The target is immunity protein 53 of a polymorphic toxin system from Pseudomonadota, possibly a single domain of it.

Target sequence: MNDLIEALQDWYARQCNDTWEHSFGVEISNIDNPGWKIKITGASKRSILNTRIDRNETDWININADDTSFNAYGGPPNLQELLEAAVNWVHTAKNPDE

Starting nanobody, numbered sequentially like the target: QVQLVESGGGLVQAGDSLRLSCAASGLTSSIKVMGWFRQAPGREREFVASILGGDITFYGTDSVKGRFAISRDNAKNTMYLQMNSLKPEDTAVYYCAANTRYYLDLNADYWGQGTQVTVSS

Predicted structure:
């Protein structure tokens, strides 16, 4: 099963512990530009990503992520690409030494 | 189904640069993400960098960020890791990895045999 939704859902479910989910999570919404926004908070030890890609007036992405939060924006056709980046960010192995 | 072959490793001095290459062959259309891991003696294999969709890049640690750059040449089915300002702590066997999922971890579907990078002080 290579479903992006399942991968993101599985990560969210593993974070839930009766405390974390009251402050953190995954948010997907539309923006007035128009387009999409994906915000993820409450992760730890994640990869750093800052990328901006402008292909044309409607096809663009802008992603800023640090070790705990992910903020991604894109045009109307870019939802899948943003989901791919989000799933990569929450799942790629970046563990602290020790 | 997919074969990964690394090259470009070697012995260099601190401050030098190296470019690693990973050539992919076989059923490469199934690959969603490619990247690099490294393993120093006595340590576990650790994530270095990955590239998603040919242009979205992720880096594993602050010490790697800004010194290393991952890229891909789609025409050659080859991924690169440009390593600048090398330090003795970068000494490791570097492994190319590829996955049919959208992320990399130690259970990635395909691995190269590794290329040694040794940085002397």
């Amino acid at each position: 099963m290579n479903d992006l939704i399942e991968a993101l859902q599985d990560w969210y479910a593993r974070q839930c512990n009766d405390t974390w989910e009251h402050s953190f999570g995954v948010e997907i919404s539309n923006i007035d530009n128009p387009g999409w926004k994906i915000k993820i908070t409450g992760a730890s030890k994640r990869s750093i990503l800052n990328t901006r890609i402008d292909r044309n007036e409607t096809d663009w992405i802008n992603i800023n992520a640090d070790d705990t939060s992910f903020n991604a924006y894109g045009g109307p056709p870019n939802l899948q690409e943003l989901l791919e980046a989000a799933v990569n960010w929450v799942h790629t192995a970046k563990n602290p030494d020790e | 189904q997919v074969q990964l072959v690394e090259s470009g490793g070697g012995l260099v001095q601190a401050g030098d640069s190296l470019r690693l290459s990973c050539a992919a062959s076989g059923l490469t259309s199934s690959i969603k993400v490619m990247g690099w891991f490294r393993q120093a003696p006595g340590r576990e294999r650790e994530f270095v960098a990955s590239i998603l969709g040919g242009d979205i890049t992720f880096y594993g640690t602050d010490s790697v960020k800004g010194r290393f750059a991952i890229s891909r040449d789609n025409a050659k089915n080859t991924m690169y890791l440009q390593m600048n300002s090398l330090k003795p702590e970068d000494t490791a066997v570097y492994y190319c990895a590829a996955n049919t999922r959208y992320y990399l971890d130690l259970n990635a579907d395909y691995w190269g045999q590794g290329t040694q990078v040794t940085v002397s002080s």

Every structure here, and every gain, loss or tie in binding, is computed rather than measured.

Problem: What does p.Thr57Gln do in the nanobody's CDR2?

Solution: It is predicted to be harmless, ranking about level with the parent, and is not kept. Thr57 only grazes the target's Ile48 and Leu49, and glutamine similarly brushes Leu49 and Thr51. Nearby, binder Ile56 gains the target's Ala85, while binder Asp55 loses its contact with Ile53 and its salt bridge to Arg55.

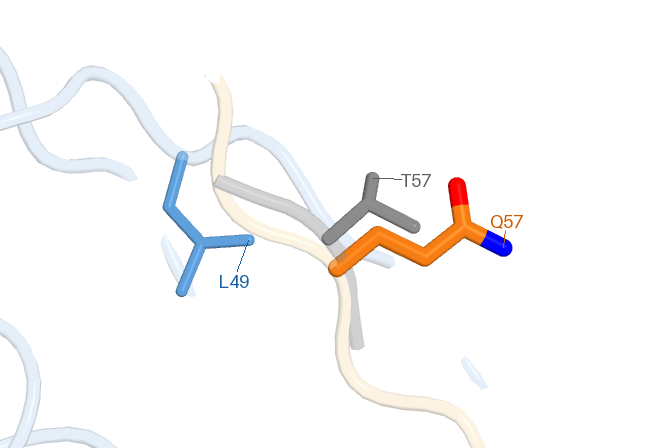
The p.Thr57Gln mutation beside target Leu49, with the old side chain gray, the new one orange and target residues blue. Here and below, any dashes link polar atoms that lie close in one sampled model; the text goes by what most predictions agree on, which may be fewer bonds.

Problem: How does p.Asp55Asn/p.Tyr103Ser compare with the parent?

Solution: Predicted binding is weaker. Neutral Asn55 gives up the salt bridge to the target's Arg55 and hardly reaches Ile53. In CDR3, Tyr103 lies against the target's helical Val87, Asn88 and His91, of which the small serine keeps only His91. Since the bridge also disappeared in the first trial at no net cost, the missing ring is the likelier cause.

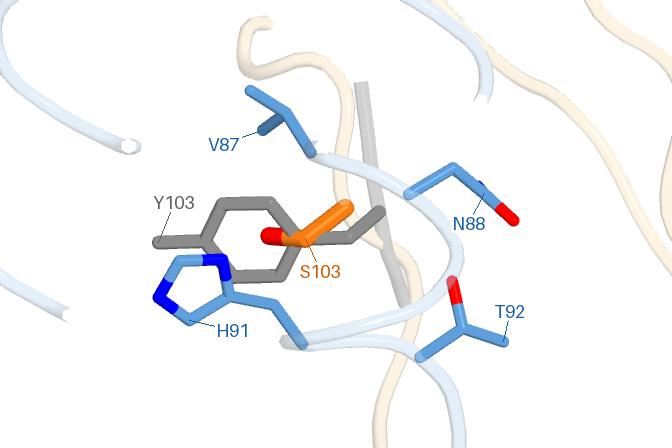
Close-up of p.Tyr103Ser with target Val87, Asn88, His91 and Thr92.

Problem: What happens with p.Ile56Val/p.Leu104Arg?

Solution: This pair ranks far worse, with no reliable bound structure. In the parent, Ile56 of CDR2 rests on the target's hydrophobic strand residues Leu49 and Ile61, and Leu104 of CDR3 makes a backbone hydrogen bond with the target's Ala93. Valine shortens the first side chain and arginine adds length and charge to the second; either could be responsible.

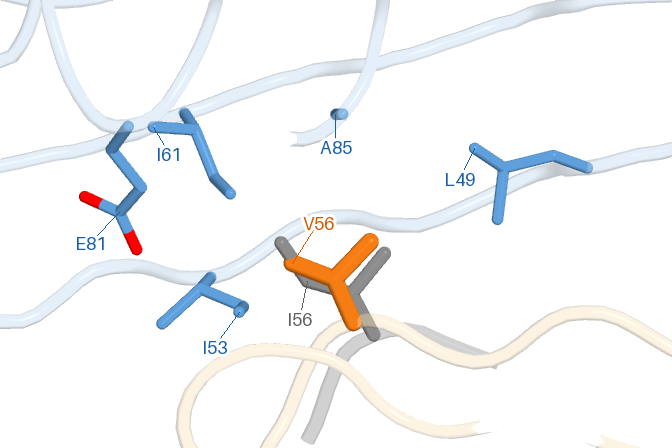
Close-up of p.Ile56Val with target Leu49, Ile53, Ile61, Glu81 and Ala85.

Problem: Where does p.Ser50Asp/p.Tyr102Arg leave the design?

Solution: It is predicted to bind far worse, and its position on the target becomes uncertain. Ser50 in CDR2 sits at the edge of the target's Asn88. Tyr102 in CDR3 packs against the target's Leu4 and Glu84, with a backbone hydrogen bond to Asn88. Two new charges and the loss of a ring may be too much here, though their effects cannot be separated.

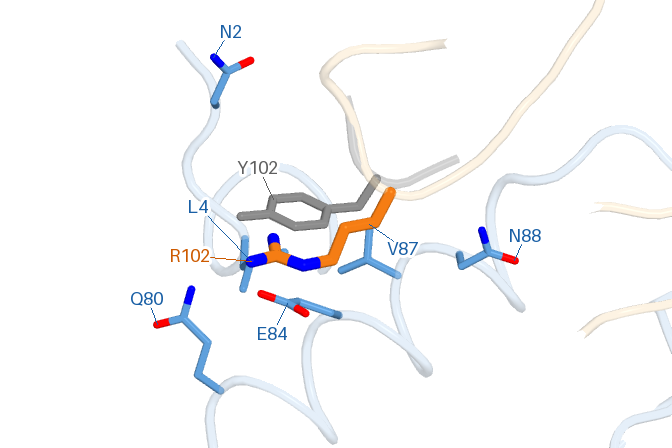
The p.Tyr102Arg variant laid onto the parent's pose, with target Asn2, Leu4, Gln80, Glu84, Val87 and Asn88.

Problem: What is the effect of p.Ile56Pro/p.Asp105Tyr?

Solution: The combination is predicted to be very harmful, yielding no trustworthy complex. Asp105 in CDR3 has no consistent contact to lose, whereas Ile56 covers the target's Leu49 and Ile61. Proline has less reach and constrains the backbone, making it a plausible culprit, although the bulky new tyrosine may contribute.

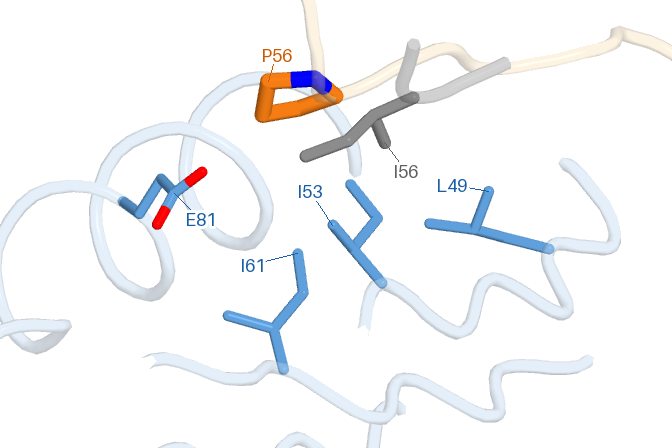
Close-up of p.Ile56Pro with target Leu49, Ile53, Ile61 and Glu81.

Problem: How does p.Ser50Tyr fare?

Solution: It ranks worse. Where serine barely meets the target's Asn88, tyrosine hydrogen-bonds to it and packs against both it and Thr92. But the nanobody shifts: Tyr102 picks up the target's Asp3, while Ile56 leaves the target's Leu49 and Phe58 leaves its Ser47. The ring seems to make its own contacts at its neighbors' expense.

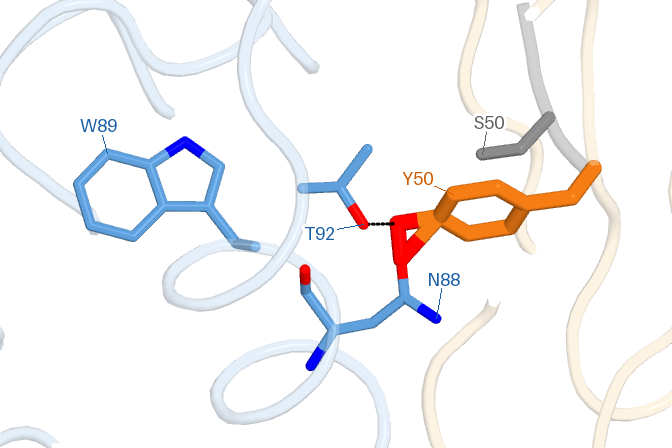
Close-up of p.Ser50Tyr with target Asn88, Trp89 and Thr92.

Problem: What comes of p.Tyr103Val?

Solution: Predicted binding is far weaker, and no convincing pose emerges. This single mutation isolates the value of Tyr103. Valine is hydrophobic, but short and branched, so it probably cannot span the target's Val87, Asn88 and His91 as a broad aromatic ring does.

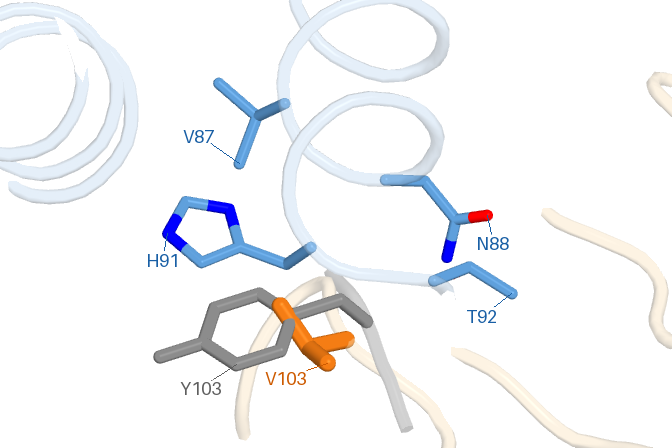
Close-up of p.Tyr103Val with target Val87, Asn88, His91 and Thr92.

Problem: How does the nanobody respond to p.Tyr59Phe/p.Tyr103Ser?

Solution: The pair is predicted to weaken binding. Tyr59 in CDR2 only skims the target's Ser47 and Ile48, while Phe59 forms a backbone hydrogen bond with Ile48. Ser103, however, again retains only the target's His91, which probably outweighs that gain. The contacts do not explain why both serine variants keep a pose when the valine variant does not.

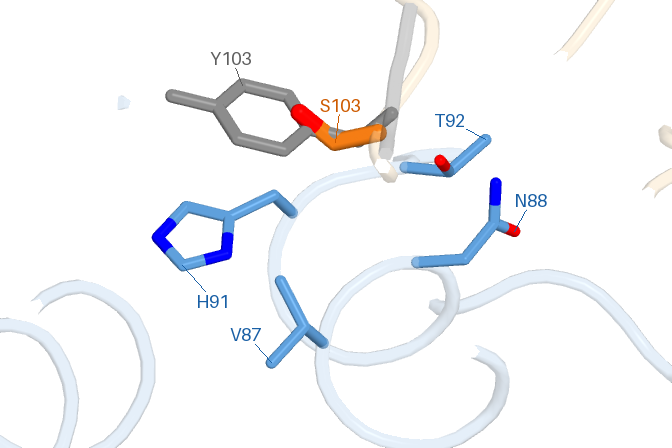
The p.Tyr103Ser mutation beside target Val87, Asn88, His91 and Thr92.

Problem: What does p.Asp55Ile/p.Asp105Glu do?

Solution: It is predicted to bind better and becomes the parent. Ile55 sacrifices the salt bridge to the target's Arg55 but stays against Ile53, now pairing one hydrophobic side chain with another. Glu105, a carbon longer than aspartate, reaches the target's loop residue Pro96. Meanwhile, binder Ile56 slips off the target's Leu49. Either mutation could supply the gain, and the salt bridge appears dispensable.

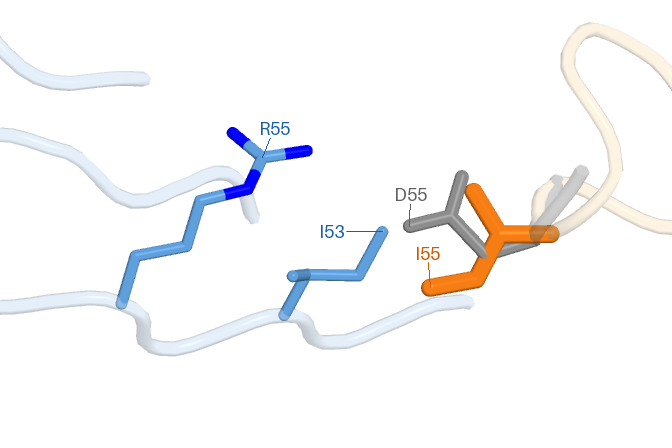
Close-up of p.Asp55Ile with target Ile53 and Arg55.

Problem: How does p.Thr57Gln/p.Phe58Leu compare with this parent?

Solution: Predicted binding is stronger, and both mutations are carried forward. Phe58 in CDR2 sits between the target's strand (Ser47, Leu49) and helix (Ala85, Asn88, Trp89). Leucine keeps these partners except Ala85 and adds Thr92, while Gln57 remains peripheral. Binder Ile56 trades the target's Ile61 for Leu49 and Thr51, and binder Tyr59 loses a backbone bond to Ile48 present in the parent. Since p.Thr57Gln alone was neutral earlier, a better fit by leucine is the likelier explanation.

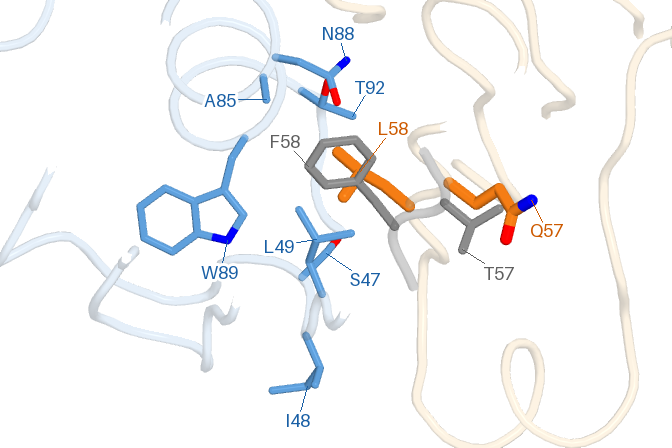
Close-up of p.Thr57Gln/p.Phe58Leu with target Ser47, Ile48, Leu49, Ala85, Asn88, Trp89 and Thr92.

Problem: What follows from p.Ile56Leu/p.Tyr103Ile?

Solution: The design ranks far worse and cannot be placed with confidence. In the parent, Ile56 touches the target's Leu49 and Thr51, and Tyr103 stretches across its Val87, Asn88, His91 and Thr92. Both replacements are hydrophobic but differently shaped. Given the valine result, losing the ring at 103 could be enough, so leucine at 56 is hard to judge.

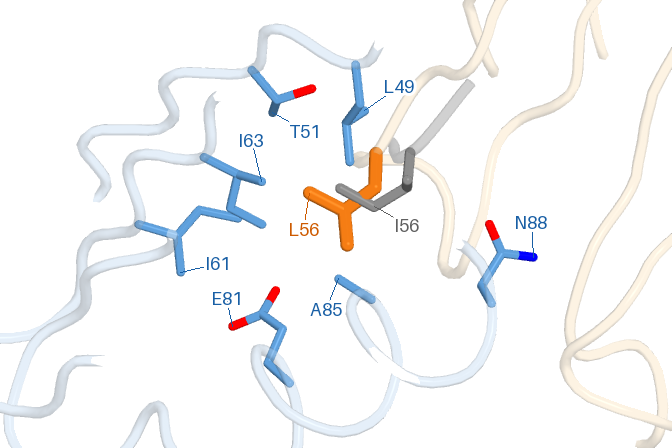
Close-up of p.Ile56Leu with target Leu49, Thr51, Ile61, Ile63, Glu81, Ala85 and Asn88.

Problem: How does p.Tyr103Asn/p.Leu104Arg turn out?

Solution: It is predicted to weaken binding greatly, leaving no dependable model of the complex. Small, polar asparagine replaces the ring that covers the target's helix, and arginine puts a charge where the binder's backbone bonds to the target's Ala93. Both Arg104 variants rank far lower, but each carries a second mutation, so arginine's share is unknown.

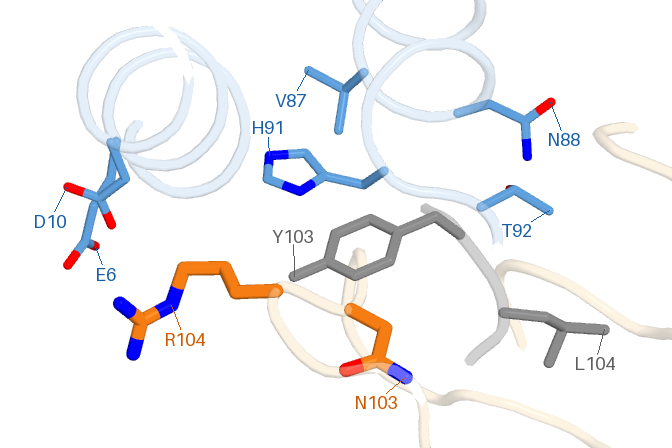
The p.Tyr103Asn/p.Leu104Arg variant laid onto the parent's pose, with target Glu6, Asp10, Val87, Asn88, His91 and Thr92.

Problem: What is the effect of p.Leu58Asn?

Solution: It is predicted to be harmful. Asparagine, close to leucine in size, hydrogen-bonds to the target's Ser47 and Asn88 and still touches Thr92, but lets go of Leu49 and Trp89. A polar group must shed water to enter an interface, and the new bonds apparently repay neither that cost nor the lost hydrophobic packing.

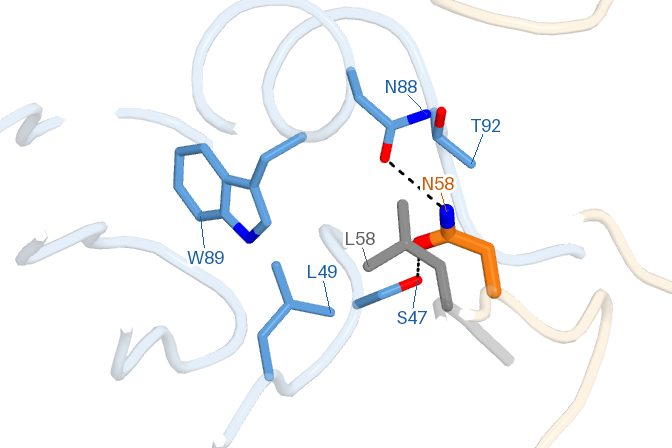
Close-up of p.Leu58Asn with target Ser47, Leu49, Asn88, Trp89 and Thr92.

Problem: What does p.Ser50Thr do?

Solution: It ranks worse. Serine and threonine both make only glancing contact with the target's Asn88 and Thr92, so the contacts do not account for the drop. The extra methyl group may crowd a tight spot, which would fit the tyrosine result.

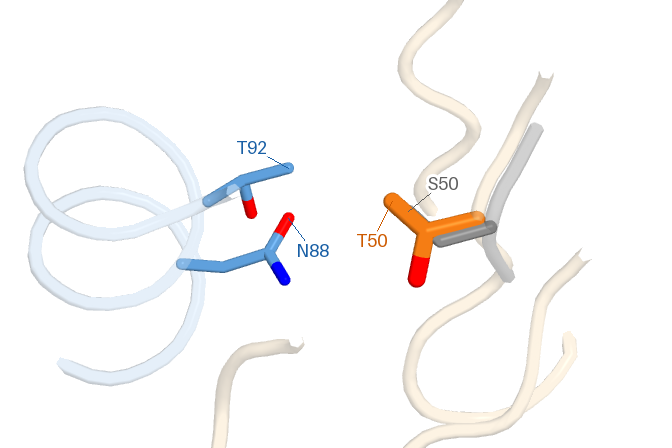
Close-up of p.Ser50Thr with target Asn88 and Thr92.

Problem: How does p.Ser50Ala/p.Leu104Ile perform?

Solution: Predicted binding is much weaker. Ala50, lacking the hydroxyl, loses serine's light touch on the target's Asn88 and Thr92. Ile104 makes a backbone hydrogen bond to the target's Thr92 but loses leucine's bond to Ala93, and binder Tyr103 comes off the target's Asn88. Branching next to the backbone may distort CDR3, though the missing hydroxyl could matter too.

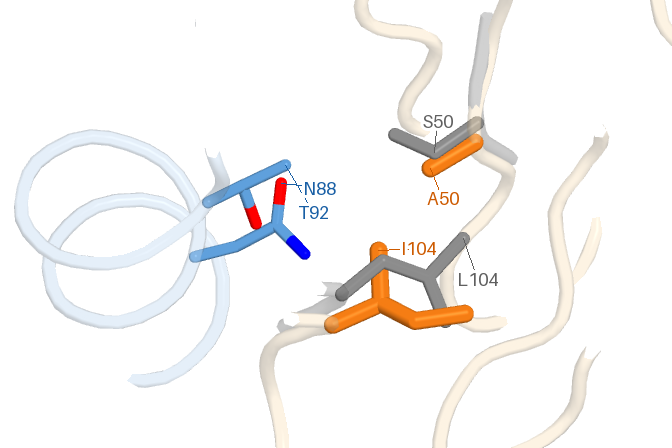
Close-up of p.Ser50Ala/p.Leu104Ile with target Asn88 and Thr92.

Problem: What happens with p.Tyr59Leu?

Solution: It is predicted to be helpful and becomes the parent. Tyr59 makes a backbone hydrogen bond to the target's Ser47, whereas Leu59 pairs backbone to backbone with Ile48. In the nanobody's framework, Phe37 takes over the target's Ala93 from Phe47, which gains the target's Ser47. Some packing is lost, including that of binder Leu58 on target Asn88. Leucine probably acts indirectly, letting CDR2 settle along the target's strand.

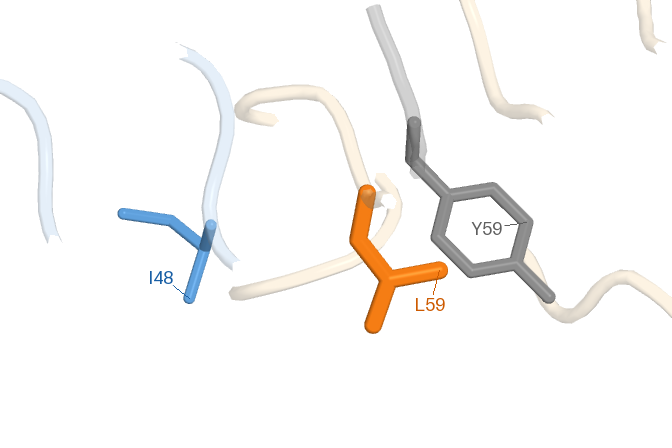
Close-up of p.Tyr59Leu with target Ile48.

Problem: What does p.Leu58Phe do to this parent?

Solution: It is predicted to bind far worse. Phenylalanine keeps the target's Ser47 and Leu49 and regains Ala85, Asn88 and Trp89, but loses Thr92. Binder Phe47 leaves the target's Ser47, and binder Leu52 swaps the target's Asn88 for Ala85. Although the ring touches more, its bulk may unsettle its neighbors, supporting leucine's role in the earlier gain.

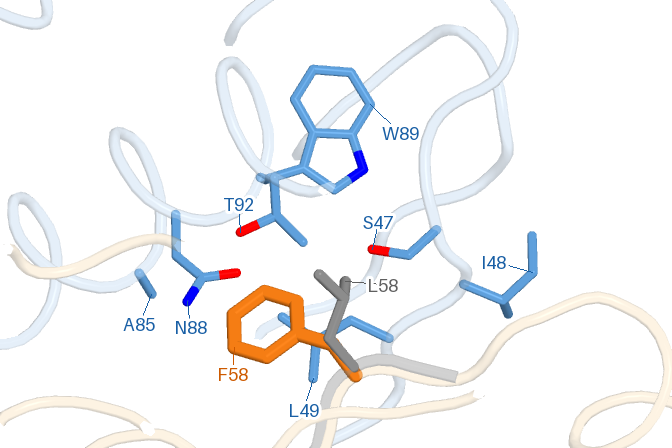
Close-up of p.Leu58Phe with target Ser47, Ile48, Leu49, Ala85, Asn88, Trp89 and Thr92.

The best design overall carries p.Asp55Ile/p.Thr57Gln/p.Phe58Leu/p.Tyr59Leu/p.Asp105Glu. It ranks far better than the start, with a confidently modelled interface.

Final sequence: QVQLVESGGGLVQAGDSLRLSCAASGLTSSIKVMGWFRQAPGREREFVASILGGIIQLLGTDSVKGRFAISRDNAKNTMYLQMNSLKPEDTAVYYCAANTRYYLELNADYWGQGTQVTVSS

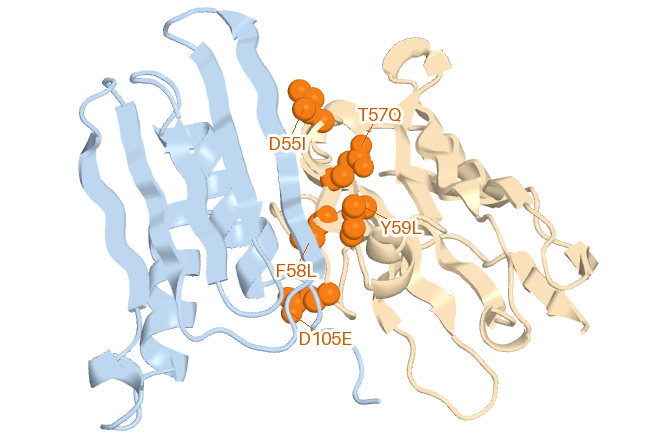
The final complex, with the target pale blue, the binder pale orange and side chains that differ from the start as orange spheres.

Against this target, the predictions favor a hydrophobic CDR2 along the strands: Ile55 on the target's Ile53, Ile56 on its Leu49 and Ile61, and Leu58 on its Ser47, Leu49 and Thr92. Leu59 is preferred to tyrosine, with its backbone bonded to the target's Ile48. Binder positions 57 and 105 look less decisive, as neither makes a firm contact in the final model.

On the target's helices, they favor keeping the aromatic rings of CDR3, with Tyr103 across Val87, Asn88, His91 and Thr92, and Tyr102 against Leu4 and Glu84. Binder Leu52 adds packing on the target's Glu84 and Asn88, and Leu104 holds the backbone bond to its Ala93. The support for retaining binder Ile56, Tyr102 and Leu104 comes only from paired mutations.

The predictions discourage small or aliphatic replacements for Tyr103, asparagine or phenylalanine at 58, and anything larger than serine at 50. Extra hydrogen bonds or contacts are not expected to help when they disturb the surrounding hydrophobic fit.